A tryptophan lies open on a strand at the heart of this binding site, with arginines on the strands around it. That mix asks two things of a binder at once: greasy surface for the ring, and something suited to positive charge. Two glutamates and a short run with a serine and an alanine complete the patch. The target is UPF0235 protein CMH53_03495 from Myxococcales bacterium, and the binder is a nanobody. Every structure and every outcome here comes from a prediction model scoring the interface; nothing is measured in a lab.

Target sequence: MDLNDQWACVRPSAEGVVVSIRLQPNARRSGVKGFWQQSIRIAVGAPPIEGRANTALLSWLSTQLDVPKNEIRWVRGQHSRDKRLWLPISQRVFIERIRSLLGS
Starting binder sequence: DVQLVESGGGVVQPGGSLRLSCVASGYISFFIEMGWYRQAPGKEREKVAHIVGPTRTNYADSAKGRFTISRDESKNTVYLQMNSLRPEDTAAYYCRAHDDVDDKYYWGQGTLVTVSS

Folding the sequences together gives this model.
């Protein structure tokens, strides 16, 4: 798939993808909130208390992308709202699923 | 900064075993690809094995069946278990990690393996 600058936050990487996520805790509803500075803004309902927002993000991604939670890896930013995660799915699959969530 | 430090090299007899370790330090919590390369004197550096993601491994033909790559993510460490060593395995062994985010490769300093009688 020939992707333009909007999806630069989703990079193919060795048997999967590395994705840049800006986590937004304390949301009323979990979901994709758009893009911000080459990151996907994802909101979760959990508070920004250490571990809870991260756990909510992993659970949400696991459910939405049909990827076991224990196969997702923190590359960077585990203690920051600016996250880099690796997931064992293709770039095309990731983008298709996230795009459908933006259209919802 | 990212640093890779290898250990575990040494002198062994043919048929012997060694276990190499490579500890990564720095700001990256998980390298998507880590691997082992080797370079004998006067030869080009060649891949021995790599691990991709949490568990997927790949081996050079010369290593298959004798060497096992593994990782301990809690220690940010990758290992190379080398069994049934042969004189032609004599080389400096280097750990490599690929930072897919910045598209950079990091190398360790190397650890020497000598297989001789």

Residues are counted straight along each chain, not by an antibody numbering scheme. The tryptophan is Trp86, and the arginines are Arg11, Arg73, Arg76 and Arg84. The glutamates are Glu15 and Glu71. The binder reaches them mainly through its three loops, CDR1, CDR2 and CDR3. The starting binder is the first working design, and each new design is compared with the working design of that moment.

### Design 1: F30S

Phe30, in the binder's CDR1, lies against the target's Arg73. The mutation F30S swaps its large aromatic ring for a small polar side chain. Determine whether the F30S variant is predicted to retain, exceed or fall short of the binding of the working design.

Result: It falls short of it, by prediction, and the working design stays as it is. The model gives no reliable placement for Ser30, so the contacts cannot say why.

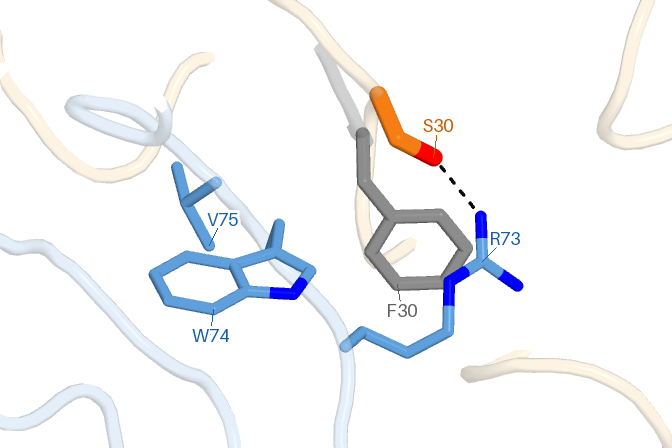
Close-up of F30S, with the old side chain in gray, the new one in orange and the target's Arg73, Trp74 and Val75 in blue. These views use one predicted model apiece and draw its polar contacts as dashes; the description keeps to bonds found in a majority of the models.

### Design 2: I28L with P54Y

Two binder loops change together. Ile28 in CDR1 only grazes the target's Val75 and Arg76, while Pro54 in CDR2 rests on Arg73 and Trp86. Claim: the I28L, P54Y variant is predicted to bind better than the working design. Agree or disagree?

Result: Disagree; it is predicted to bind worse, and the working design is kept. Neither new side chain is placed with confidence, and the pair cannot be split into separate effects.

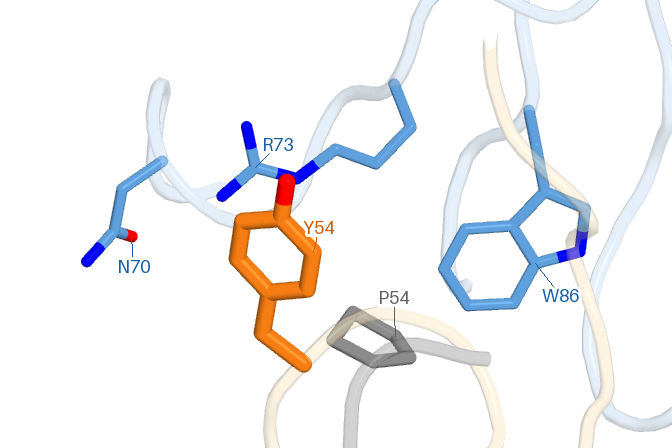
Close-up of P54Y beside the target's Asn70, Arg73 and Trp86.

### Design 3: F30W

Here Phe30, still lying against the target's Arg73, becomes a larger aromatic. Thinking about F30W for the binder. Worth it?

Result: Probably not; binding is predicted to fall, so Phe30 remains. Trp30 has no dependable position in the model, and the contacts leave the loss unexplained.

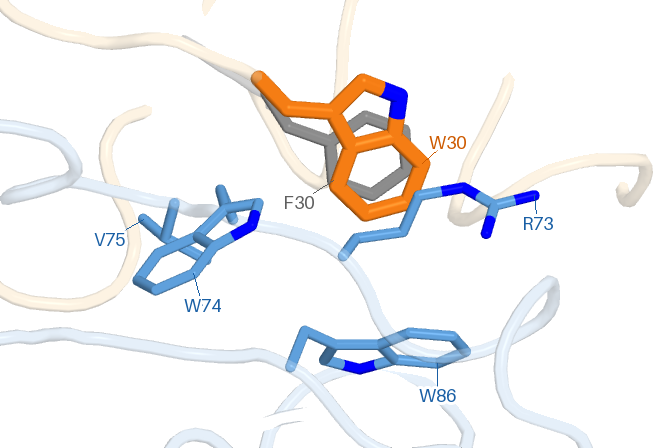
Close-up of F30W beside the target's Arg73, Trp74, Val75 and Trp86.

### Design 4: D100V with V101D

Two neighbors in CDR3 trade identities. Asp100 bonds to the target's Arg11 through its backbone, and also hydrogen-bonds to Ser13 and lies against it. Val101 leans on Arg76 and Arg84. Determine whether the D100V, V101D variant is predicted to retain, exceed or fall short of the working design's binding.

Result: It exceeds it, by prediction, and becomes the new working design. Val100 keeps the backbone bond to Arg11 and now nestles against Ser13, Val18 and Val75. Asp101 forms salt bridges with Arg76 and Arg84, touches Val75 and adds its own backbone bond to Arg11. Elsewhere, Ile32 gains Arg73, Val52 gains Trp86 and His50 hydrogen-bonds to Glu15, while Tyr27 loses Arg76, Pro54 loses Trp86 and Glu73 loses Arg73. The likely reason is better matching: an acid facing two arginines and a greasy side chain facing two valines. The two mutations share the credit.

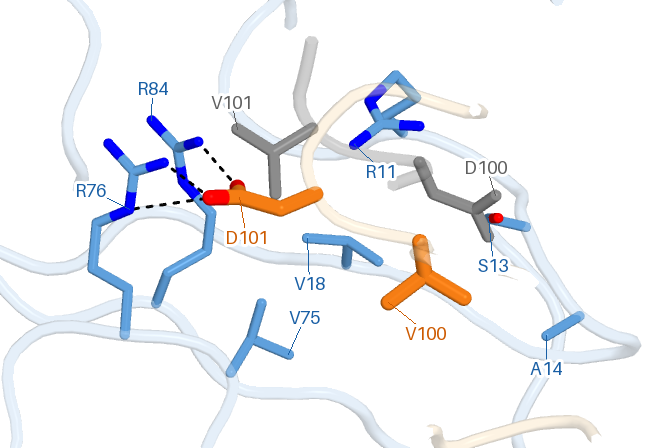
Close-up of D100V and V101D beside the target's Arg11, Ser13, Ala14, Val18, Val75, Arg76 and Arg84.

### Design 5: V100A

Val100 in CDR3 touches the target's Ser13, Val18 and Val75, and its backbone bonds to Arg11. V100A trims the side chain. Claim: the V100A variant is predicted to bind better than the working design. Agree or disagree?

Result: Disagree; it is predicted to bind worse, and Val100 stays. Ala100 keeps the backbone bond and Val75 but no longer reaches Ser13 or Val18. New touches from Ile32 to Ala14 and from Val52 to Glu15 do not make up for this. Alanine is probably too small to fill the space.

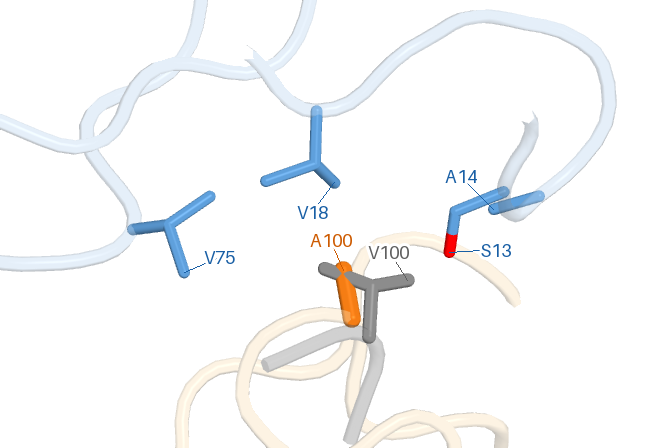
Close-up of V100A beside the target's Ser13, Ala14, Val18 and Val75.

### Design 6: P54Q

Pro54 in CDR2 now rests on the target's Arg73 alone. P54Q puts a longer, polar side chain there. Thinking about P54Q for the binder. Worth it?

Result: Not for binding; no real change is predicted, and the working design keeps its proline. Gln54 makes only slight contact with Arg73, which suggests that the proline's contact contributes little.

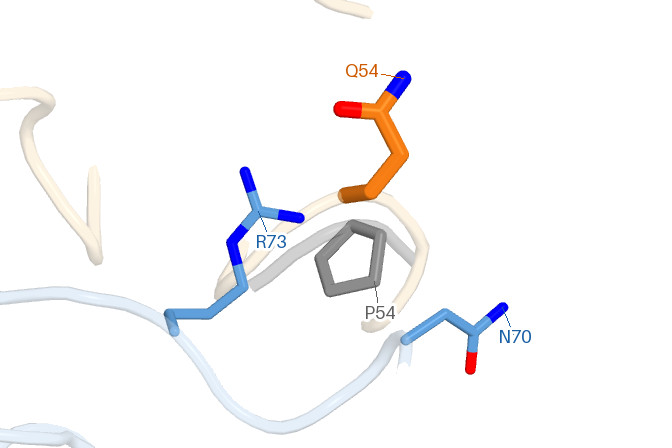
Close-up of P54Q beside the target's Asn70 and Arg73.

### Design 7: I32L with V100A

V100A returns with a partner. Ile32 in CDR1 sits against the target's Arg73 and Trp86; Val100 holds Ser13, Val18 and Val75, plus its backbone bond to Arg11. Determine whether the I32L, V100A variant is predicted to retain, exceed or fall short of the working design's binding.

Result: It falls far short of it, by prediction, and neither mutation is kept. V100A alone is already predicted to cost binding, and the larger drop here hints that I32L adds harm. With neither new side chain confidently placed, that stays a hint.

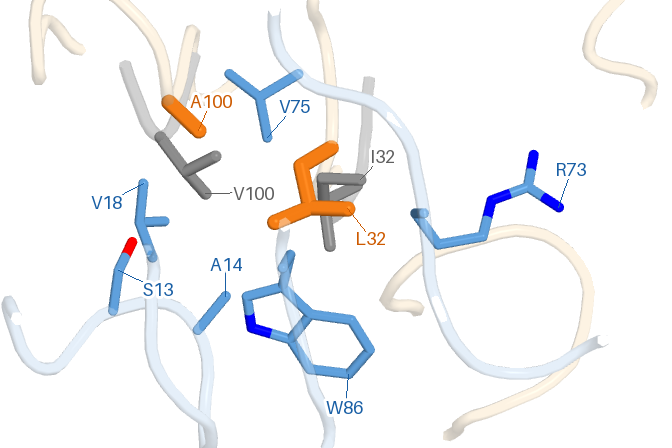
Close-up of I32L and V100A beside the target's Ser13, Ala14, Val18, Arg73, Val75 and Trp86.

### Design 8: S29L with D103L

Ser29 in CDR1 has no lasting contact with the target. Asp103 in CDR3 forms a salt bridge with Arg11 and a hydrogen bond to Ser13. Both become leucine. Claim: the S29L, D103L variant is predicted to bind better than the working design. Agree or disagree?

Result: Disagree; it is predicted to bind much worse, and the working design is unchanged. Leu103 merely brushes Ser13, and Leu29 finds no steady partner. The backbone bonds from Val100 and Asp101 to Arg11 disappear, though Val100 picks up one to Ser13. A greasy leucine is probably a poor match for charged Arg11, but the share of each mutation is unknown.

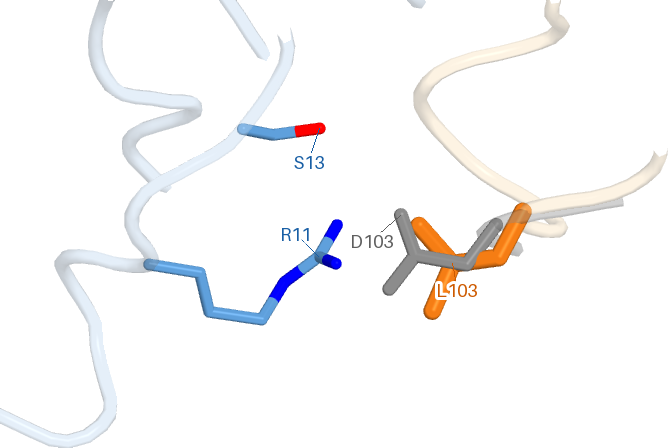
Close-up of D103L beside the target's Arg11 and Ser13.

### Design 9: I32M with D101I

Ile32 sits against the target's Arg73 and Trp86. Asp101 holds Arg76 and Arg84 by salt bridges, touches Val75 and bonds to Arg11 through its backbone. Thinking about I32M with D101I for the binder. Worth it?

Result: Probably not; a large fall in binding is predicted, and both original residues stay. The model settles on no firm position for either new side chain. Isoleucine has no charge to offer the two arginines, which may explain part of the loss; the part due to Met32 cannot be separated.

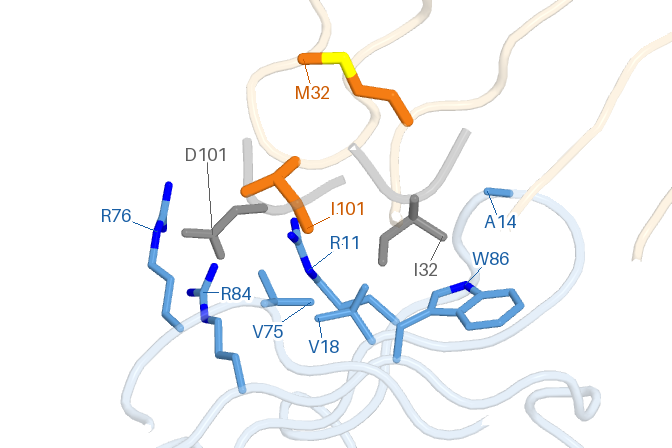
Close-up of I32M and D101I beside the target's Arg11, Ala14, Val18, Val75, Arg76, Arg84 and Trp86.

### Design 10: P54L with R56D

Both mutations fall in CDR2. Pro54 rests on the target's Arg73, while Arg56 forms a salt bridge with Glu71 and lies along Pro88. Determine whether the P54L, R56D variant is predicted to retain, exceed or fall short of the working design's binding.

Result: It falls far short of it, by prediction, and the working design stands. Neither replacement is placed reliably. R56D would set a negative charge near Glu71, where like charges repel, so it may be the costlier change, but the pair does not prove it.

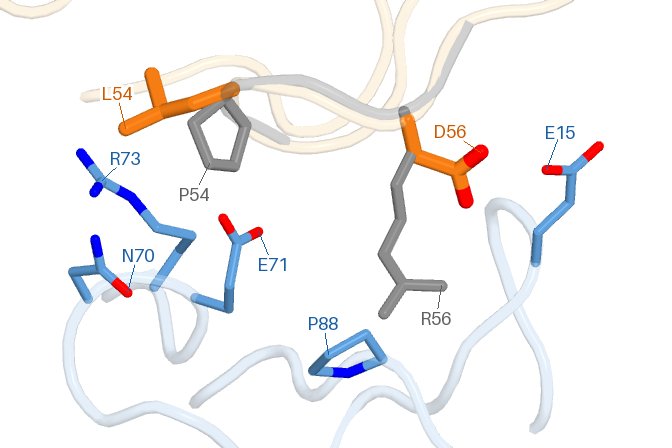
Close-up of P54L and R56D beside the target's Glu15, Asn70, Glu71, Arg73 and Pro88.

### Design 11: I32F

Ile32, against the target's Arg73 and Trp86, is now changed on its own, to an aromatic. Claim: the I32F variant is predicted to bind better than the working design. Agree or disagree?

Result: Disagree; it is predicted to bind much worse, and Ile32 stays. An aromatic beside a tryptophan sounds attractive, yet Phe32 gets no trustworthy position, and the contacts do not explain the size of the loss.

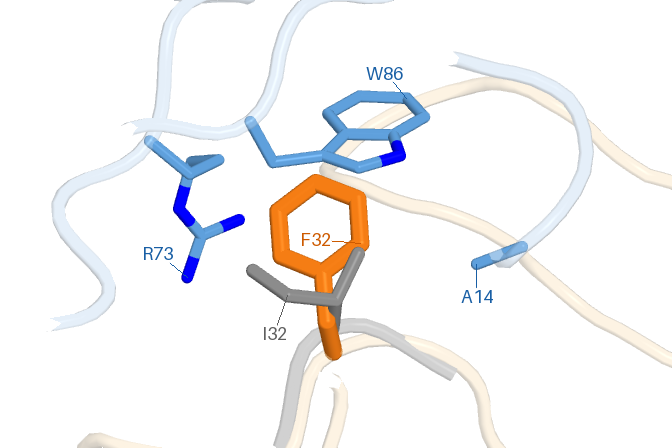
Close-up of I32F beside the target's Ala14, Arg73 and Trp86.

### Design 12: E33L

Glu33 in CDR1 only skims the target's Ala14. E33L replaces its charge with a greasy side chain. Thinking about E33L for the binder. Worth it?

Result: Not for binding; no real change is predicted, and Glu33 is retained. Leu33 does settle against Ala14, but this extra contact brings no predicted gain.

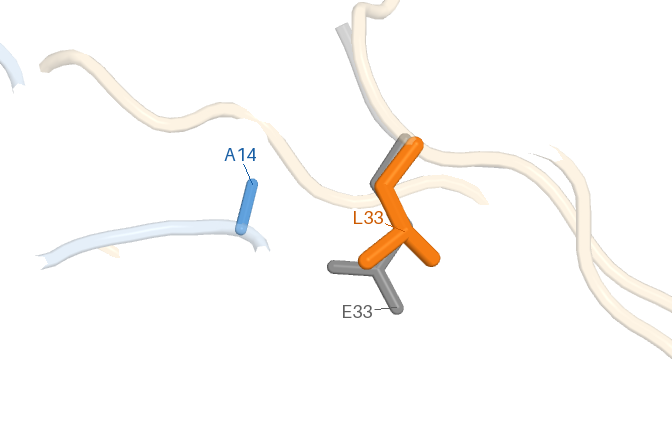
Close-up of E33L beside the target's Ala14.

### Design 13: H98L

His98, at the start of CDR3, lightly touches the target's Ser13 and Ala14. Determine whether the H98L variant is predicted to retain, exceed or fall short of the working design's binding.

Result: It exceeds it, by prediction, and H98L enters the working design. Leu98 lies firmly against Ala14. A greasy side chain probably suits this small, nonpolar residue better than histidine does.

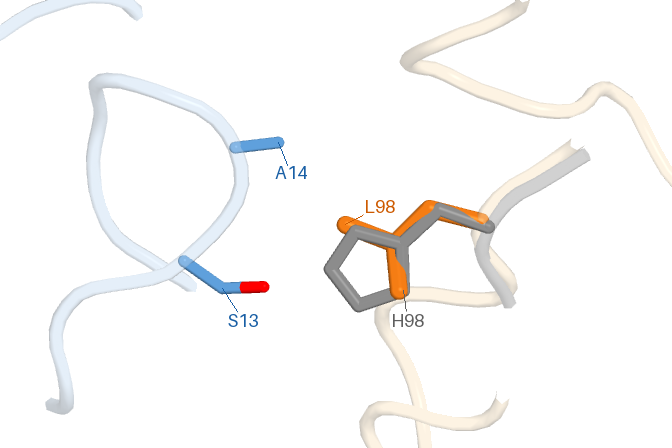
Close-up of H98L beside the target's Ser13 and Ala14.

### Design 14: I32M with G53P

Ile32 sits against the target's Arg73 and Trp86, and Gly53 in CDR2 just reaches Trp86. Claim: the I32M, G53P variant is predicted to bind better than the working design. Agree or disagree?

Result: Disagree; it is predicted to bind much worse, and neither mutation is kept. No contacts can be read with confidence for Met32 or Pro53, so the cause and the blame both stay open.

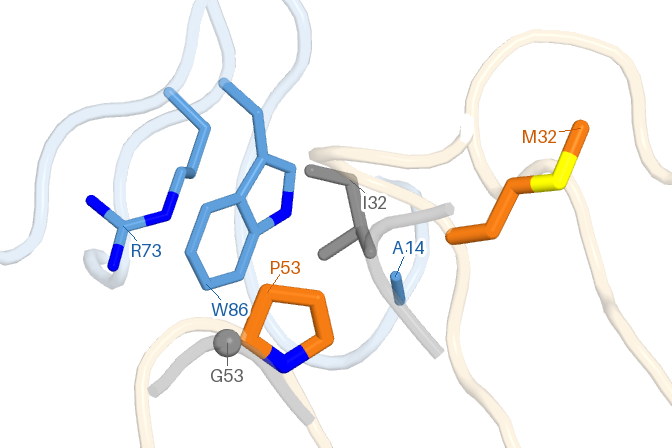
Close-up of I32M and G53P, laid onto the earlier design's pose, beside the target's Ala14, Arg73 and Trp86.

### Design 15: F30S

The first mutation comes back, now in a binder that carries Leu98, Val100 and Asp101. Phe30 still lies against the target's Arg73. Thinking about F30S for the binder. Worth it?

Result: Probably, yes. A gain in binding is predicted, and F30S joins the working design. Ser30 now rests on Val75, and the side chain of neighboring Ser29 hydrogen-bonds to the backbone of Val75. One drawback is that Glu33 comes close to Glu15, a like charge. The same swap is predicted to hurt in the starting binder, so its value seems to depend on its surroundings; which earlier change matters is not shown.

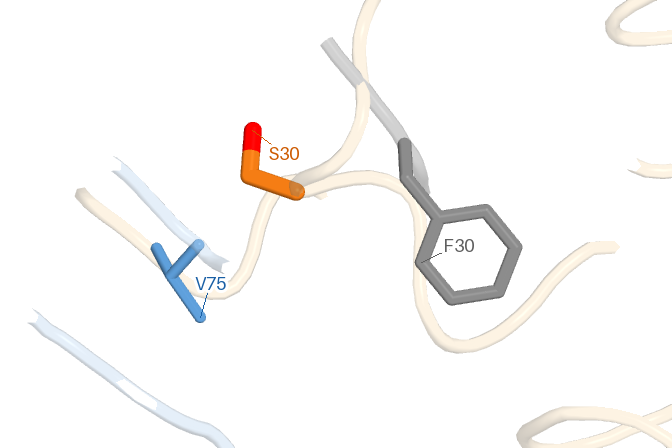
Close-up of F30S, with the old binder laid onto the new pose, beside the target's Val75.

### Design 16: D103S

Asp103 in CDR3 has a salt bridge with the target's Arg11 and a hydrogen bond to Ser13. D103S removes the charge but stays polar. Determine whether the D103S variant is predicted to retain, exceed or fall short of the working design's binding.

Result: It retains it, by prediction, and the working design keeps Asp103. Ser103 makes only faint contact with Arg11, so the salt bridge appears to add little here.

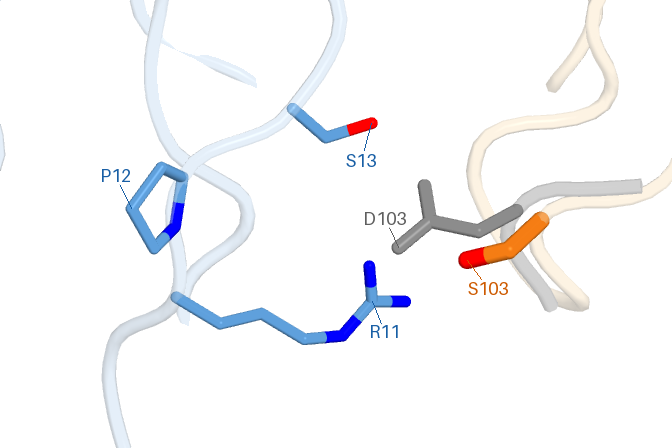
Close-up of D103S beside the target's Arg11, Pro12 and Ser13.

### What this target wants from a binder

The best design overall is the working design after F30S returns. It carries F30S, H98L, D100V and V101D, and its predicted binding is far better than that of the starting binder.

Final binder sequence: DVQLVESGGGVVQPGGSLRLSCVASGYISSFIEMGWYRQAPGKEREKVAHIVGPTRTNYADSAKGRFTISRDESKNTVYLQMNSLRPEDTAAYYCRALDVDDDKYYWGQGTLVTVSS

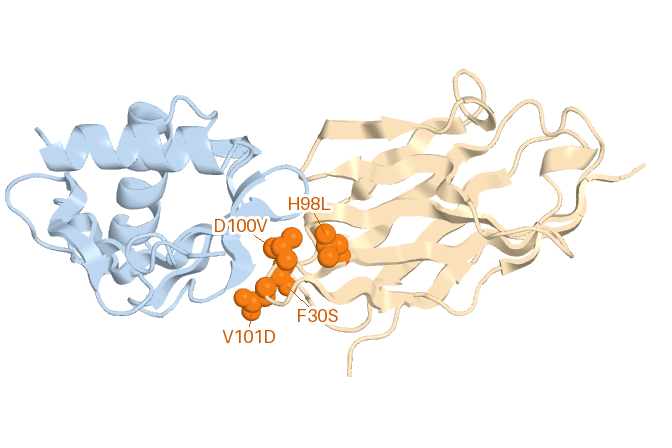
The whole final complex, with the target in pale blue, the binder in pale orange and the side chains that differ from the start as orange spheres.

The predictions favor a CDR3 that mixes greasy and acidic side chains. Position 100 wants a valine to fill the space by Ser13, Val18 and Val75; alanine alone is predicted to lose binding. Position 98 favors leucine against Ala14. Position 101 appears to want an acid for Arg76 and Arg84, though it was only ever changed alongside another residue.

In CDR1, keep Ile32 against Arg73 and Trp86. Phenylalanine alone is predicted to be very costly there, and leucine and methionine appear only in pairs that also do badly. At position 30, serine is favored once the CDR3 changes are in place, but not before.

Other positions are more forgiving. Glu33 can become leucine, Pro54 glutamine and Asp103 serine with little predicted change. Avoid putting an acid at position 56, near Glu71, and a leucine at 103, near Arg11; both warnings rest on paired mutations, so they are cautions rather than rules. The broader lesson is to match charge and size to each neighbor, and to retest a rejected mutation once its surroundings change.